# Designing a minibinder against a bacterial ABC-type quaternary amine transporter

The target, the transporter or one domain of it: MFLEVNQLNKFYGSNQVLHDIHFGVEEGKLLCLLGPSGCGKTTILNAIGGFLTDYTGDIIIDGQNISSLPPESRPVSTVFQSYGLFPHLTVLNNVAYGLKFQGYSKEERIQKAEAMLEIVGLYNHRHKHIHQLSGGQQQRVALARSLVVEPKVLLLDEPLSNLDAKMRSNLRLEIKSIQQRLNITTILVTHDQQEAFEMADQIVLLNQGRIVQTGDPREIYDQPANDFVANFVGEMNKIDHHFIRPERLEITDQGVPMTIDQIIFQGETLKIYASNQTYQNVEITVLNQKMYQVGQKIYVQGFEELIEIKS

The starting binder, 65 residues long: MFTEEDAETFLAALRRGFREAKKTGEPISEAFLKMVATNPRQYFLFFKMLESNPDLQRRFREIAQ

The two are predicted to dock like this:
Amino acid sequence: MFLEVNQLNKFYGSNQVLHDIHFGVEEGKLLCLLGPSGCGKTTILNAIGGFLTDYTGDIIIDGQNISSLPPESRPVSTVFQSYGLFPHLTVLNNVAYGLKFQGYSKEERIQKAEAMLEIVGLYNHRHKHIHQLSGGQQQRVALARSLVVEPKVLLLDEPLSNLDAKMRSNLRLEIKSIQQRLNITTILVTHDQQEAFEMADQIVLLNQGRIVQTGDPREIYDQPANDFVANFVGEMNKIDHHFIRPERLEITDQGVPMTIDQIIFQGETLKIYASNQTYQNVEITVLNQKMYQVGQKIYVQGFEELIEIKS
Amino acid sequence: MFTEEDAETFLAALRRGFREAKKTGEPISEAFLKMVATNPRQYFLFFKMLESNPDLQRRFREIAQ
């Protein structure tokens, strides 16, 4: 693994906030730390960045144990939305700024910054100032500035949280494309499951300072390790010690007879709640292609796909 | 290599970040840590200059209010 976090434990007084955290990131891959607010994501990020004290464990990047290095000596760059942009400098000079401290000539710094601005799609905006940019464009400047200094690891902490839903969707695809093009090893911290599913090569799902599951997006969604994971990443029907996703159930001409209790219109889909003598409050997601009525008798297929949840 | 002009650049960025934090209700201390974390090497140099410059210290405190 290019990045390794080994046996990371952290206490605040007698309160343990990180419990034996262990994960790795392959070179050029994106790992997502996913979980609810307060689950330990930021504490882990601060440990990697060198801003956490009084913890145990090791952090290794490219075979080097960085655990004793101060923040300024770590081979990482962190992006927090557009924090730290210089409002009186142009876009070009914002991106080039850090190169001044790496021994590059003025000409070299400008050349490198212009190349990075091409990569993030802002070359034509290079002479503008920050206030002339949209929030999404400012985010791209922050990303370019962090990348131009060629860190070994890129840390993204809730990078899209201040943007509207449409802008977030577009920027997610762009960030992933840039990350792949540059083959930059990346950790993304988010509470948004859609960001994790769209961007991550691997997900580490945290709860209450503990890793509850590690896997790729499909494994997390299709084979949740417990009830917490199953409920965190989508809707589910829980039947005793098993579950099935609402979209895996089908209304057909054959199957388990049920009665519709409620219909919720969602646009391209309908959320249908049904029951019979055996099953109560069964949620079924169907395409908005057919009219249904409350009280209608239907046949449901898919219960053979029930997956056991061990606890 | 870190100059007084660089220090002015950093004060401007801090003022912007603190203003944004106040608008969203984020604690100034958390916003400050985030800004330091985006440029730790350069902020290390900024703090070294701050130690020897009472006028910069005063201006930094004023921005943080």

The site centered on a target loop bearing Phe80, Tyr83, Phe86, Pro87 and His88. Around it lay the target's Phe51 and helical stretches carrying Pro71, Glu72, Tyr97, Lys100, Phe101 and Arg145. The binder met this surface with three helices.

All structures and binding outcomes here came from computation, and none was measured in an assay. Each candidate was made from the best design so far, called the parent, and compared with it.

## Helices 2 and 3 against Pro71 and Phe80

With the parent as the baseline, tyrosine in place of the binder's Pro40 sharply lowered predicted affinity. Pro40, at the start of helix 3, had rested against the target's Pro71, and the candidate could not be placed reliably on the target. Proline is compact and restrains the backbone, so tyrosine may have both crowded the contact and loosened the helix start.

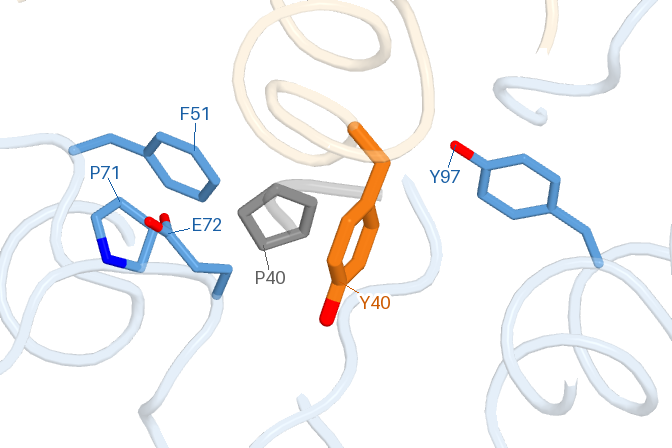
Tyrosine (orange) in place of the binder's Pro40 (gray), with target residues Phe51, Pro71, Glu72 and Tyr97 in blue. Throughout, dashed lines are the polar contacts of just the one model drawn; the text follows the consensus of the predictions, so the two can differ.

In silico, leucine in place of Phe10 together with glutamine in place of Thr38 greatly reduced affinity. In the parent, Phe10 on helix 1 lay against the target's Phe86 and Tyr97, while Thr38 on helix 2 met its Phe80. The candidate's binding mode was uncertain. Either the lost aromatic ring or the longer polar side chain could have been responsible.

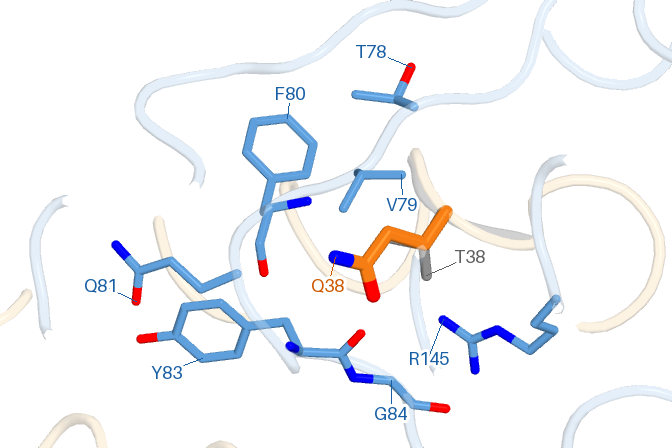
Glutamine in place of Thr38, laid onto the parent's pose, near target residues Phe80, Tyr83, Gly84 and Arg145.

When tyrosine in place of Thr38 and histidine in place of Phe44 were introduced, predicted binding was much weakened. Phe44, on helix 3, had touched the target's Glu72, but again no trustworthy arrangement emerged. Both candidates that enlarged residue 38 had fared badly, suggesting limited room there, although each carried a second substitution.

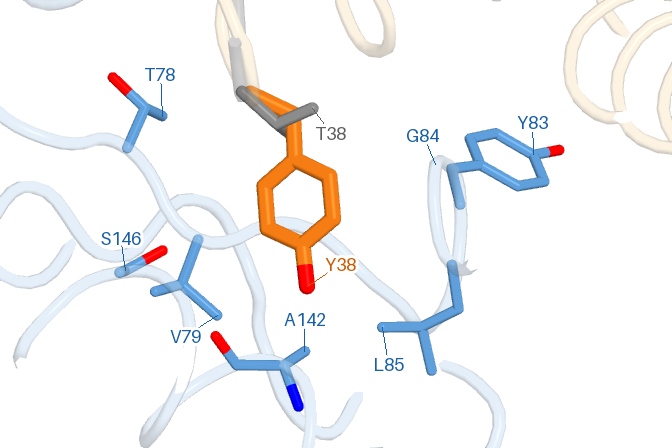
Tyrosine in place of Thr38, with target residues including Thr78, Val79, Tyr83 and Gly84.

## Helix 1 along the Phe86 to His88 stretch

The computed effect on binding of isoleucine in place of Ala12 was favorable. Alanine had reached only the target's Pro87, whereas isoleucine also touched His88. Covering both rings with a branched hydrocarbon apparently outweighed the loss of a hydrogen bond from the binder's Arg16 to the backbone of the target's Ser82. This candidate became the parent.

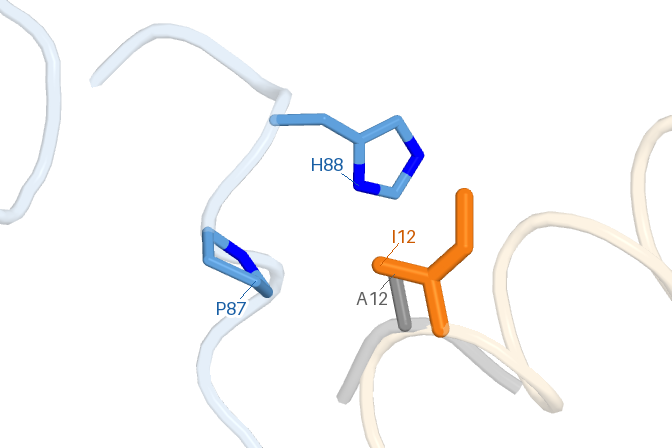
Isoleucine in place of Ala12, beside target residues Pro87 and His88.

With glutamate in place of Ala13, the binder was predicted to hold the target less avidly. Both side chains contacted the target's Phe86, and the candidate even gained contacts from Ala31 and Thr38 to the target's central loop. Contacts alone therefore did not explain the decline. A plausible cost was stripping water from a carboxylate beside a nonpolar ring.

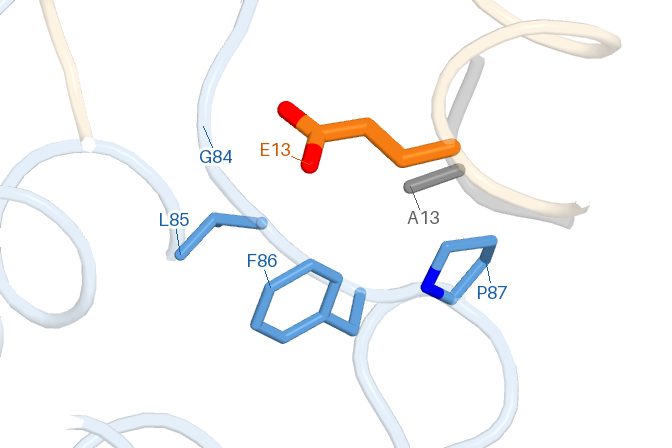
Glutamate in place of Ala13, with target residues Gly84, Leu85, Phe86 and Pro87.

## Contacts at Phe101, Tyr83 and Pro87

Relative to the parent, glutamate in place of Asp6 plus valine in place of Leu45 lowered predicted affinity steeply. Asp6, on helix 1, had formed a hydrogen bond with the target's Tyr97 and a salt bridge with its Lys100, while Leu45 on helix 3 leaned on its Phe101. The candidate had no dependable placement. Glutamate's extra methylene may have misaligned the polar contacts, but valine, shorter and less suited to helices, could also have contributed.

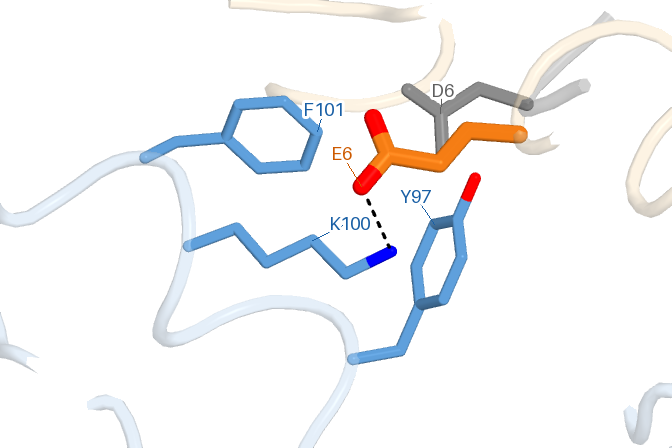
Glutamate in place of Asp6, near target residues Tyr97, Lys100 and Phe101.

In silico, tyrosine in place of Phe2 with methionine in place of Ala31 reduced affinity. Residue 2, near the binder's amino terminus, kept its contact with the target's Phe101. On helix 2, Met31 reached the target's Phe80 and Tyr83, where alanine had only grazed Tyr83.

Other contacts appeared, but the binder's Phe10 came away from the target's Phe86 and Tyr97, and Glu26 lost its hydrogen bond to Tyr83. The pair seemed to have shifted the binder, trading established contacts for less useful ones.

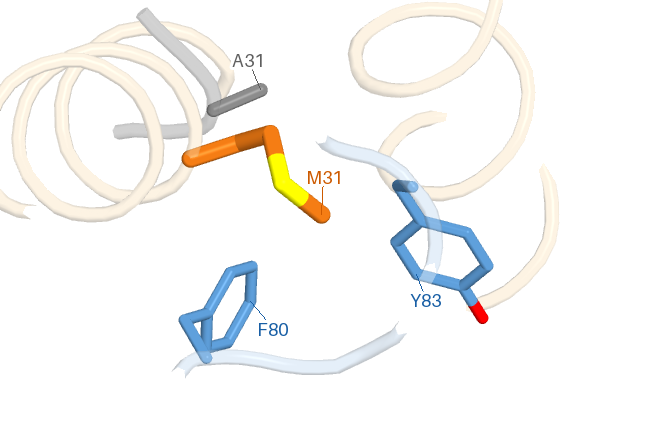
Methionine in place of Ala31, against target residues Phe80 and Tyr83.

When glutamine was introduced in place of Ile12, modelled binding was greatly weakened. Glutamine still met the target's Pro87 but no longer its His88. Alanine had lacked that contact too, so the size of the drop suggested an added penalty for setting a polar amide against this patch.

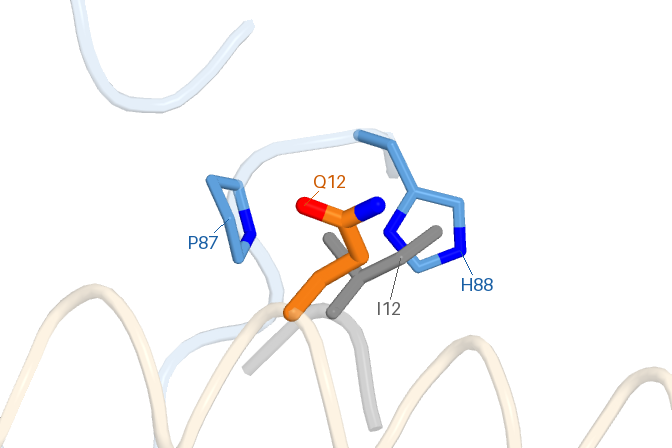
Glutamine in place of Ile12, with target residues Pro87 and His88.

The predicted effect on binding of arginine in place of Leu45 was essentially nil. Leucine had touched the target's Phe101, while arginine found no lasting partner. That contact thus appeared dispensable, though this did not establish that valine had been harmless earlier. The parent was retained.

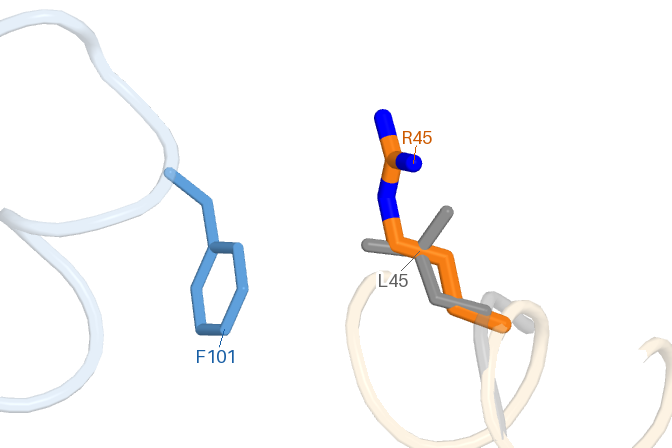
Arginine in place of Leu45, near the target's Phe101.

## Helix 2 and its neighbors

With valine in place of Thr38 and glutamine in place of Asn39, the binder was expected to grip the target more avidly. In this parent, both original residues only brushed the target. Val38 settled against the target's Phe80 and Arg145. Gln39, in the loop after helix 2, formed a hydrogen bond to the backbone of the target's Gly84 and contacted its Phe86 and Arg145.

Valine keeps threonine's shape while exchanging a hydroxyl for a methyl, and glutamine carries its amide farther than asparagine. Either could have improved the fit, and both were carried forward.

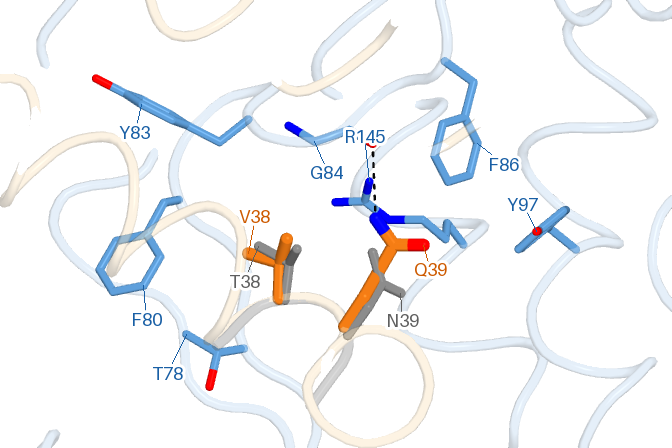
Valine in place of Thr38 and glutamine in place of Asn39, among target residues including Phe80, Gly84, Phe86 and Arg145.

Against that new parent, arginine in place of Thr24 together with histidine in place of Leu33 raised predicted affinity. Neither original residue had a persistent target contact in the parent. Arg24, on helix 1, made a hydrogen bond to the target's Tyr83. His33, on helix 2, lay against the target's Phe51 and formed a hydrogen bond with its Asn46, using a ring that is both flat and polar. The substitutions were not tested separately, and both were kept.

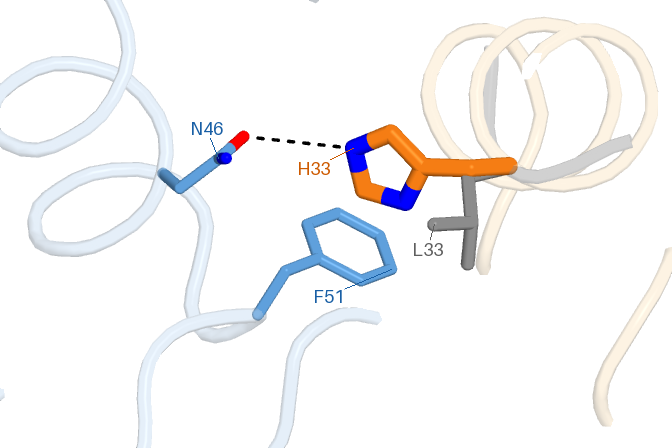
Histidine in place of Leu33, with target residues Asn46 and Phe51.

## The surface around Tyr97

In silico, histidine in place of Phe10, tyrosine in place of Arg16 and alanine in place of Phe44 together raised affinity. His10 preserved the contacts with the target's Phe86 and Tyr97 and added a hydrogen bond to Tyr97. Tyr16 still met the target's Pro87, and Ala44 its Glu72. Contact with Tyr97 increased at the binder's Asp6 and was lost at Thr9.

The new hydrogen bond offered one explanation, but tyrosine also suits a proline ring, and alanine removed hydrophobic bulk beside a charge. All three passed into the parent.

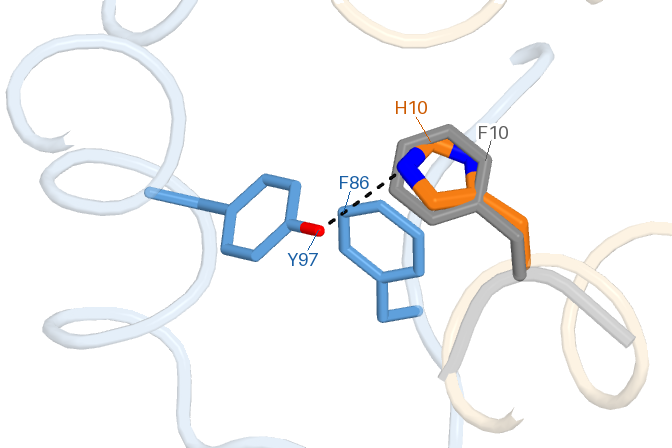
Histidine in place of Phe10, beside target residues Phe86 and Tyr97.

When threonine in place of Leu14 and serine in place of Gln42 were introduced, predicted binding was essentially unchanged. Residue 14, on helix 1, had no stable target contact in either form. On helix 3, Ser42 kept glutamine's contact with the target's Phe101 but fell short of Tyr97.

The binder's Arg24 rested more closely on Tyr83, while Asp6 lay less closely against Tyr97, and His10 lost its Phe86 contact and its hydrogen bond to Tyr97. The parent stayed.

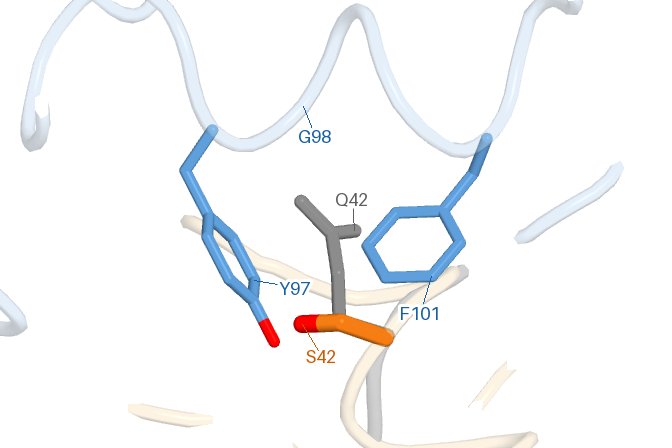
Serine in place of Gln42, from the paired substitution, with target residues Tyr97, Gly98 and Phe101.

The computed effect on binding of serine in place of Gln42 alone was likewise negligible, and it was not adopted. Residue 42 again touched only the target's Phe101, Asp6 again eased away from Tyr97, and His10 again lost its hydrogen bond. This cautioned against crediting that bond alone for the earlier gain, and implied that threonine at position 14 had mattered little.

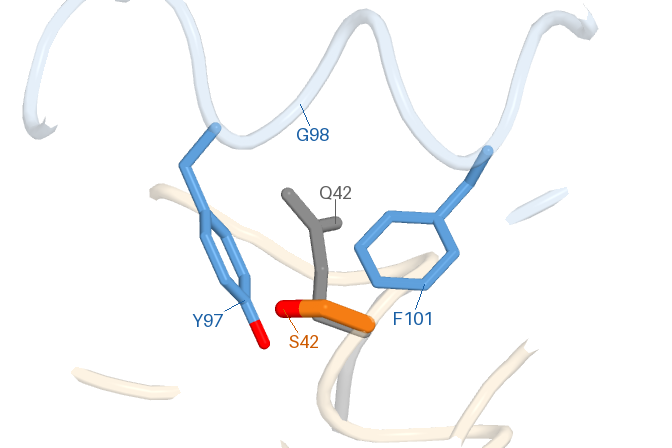
Serine in place of Gln42 on its own, with target residues Tyr97, Gly98 and Phe101.

## The interface as a whole

The best design carried His10, Ile12, Tyr16, Arg24, His33, Val38, Gln39 and Ala44. Its interface was modelled with confidence, and its predicted binding far exceeded that of the starting binder.

Its sequence was: MFTEEDAETHLIALRYGFREAKKRGEPISEAFHKMVAVQPRQYALFFKMLESNPDLQRRFREIAQ

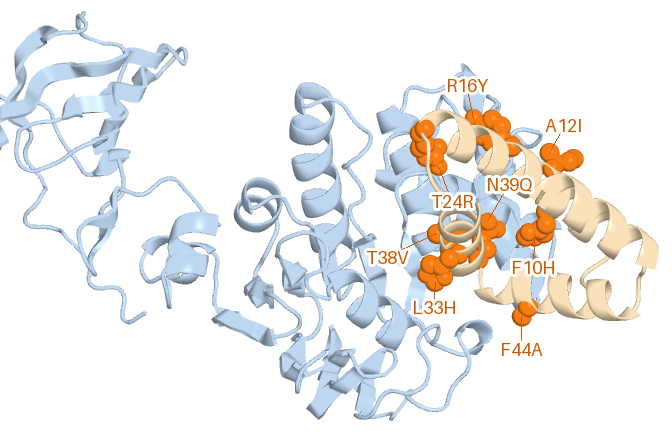
The final complex, with the target pale blue, the binder pale orange and side chains that differ from the start as orange spheres.

The predictions favored a binder that covered the target's rings with closely fitted side chains. The clearest preference was for a branched hydrophobic residue at binder position 12, over the target's Pro87 and His88, with alanine at 13 beside Phe86.

Other preferences rested on combined substitutions. These favored a small nonpolar residue at 38 against Phe80, an amide at 39 reaching the Gly84 backbone, and hydrogen-bonding side chains at 24 and 33 for Tyr83 and Asn46. They also favored rings at 10, against Phe86 and Tyr97, and at 16, against Pro87, with a small residue sufficing at 44.

The binder's Asp6 and Pro40 seemed best left alone, whereas positions 14, 42 and 45 tolerated some change. The predictions argued against glutamine at 12, a negative charge at 13, tyrosine at 40 and, less certainly, added bulk at 31 or 38.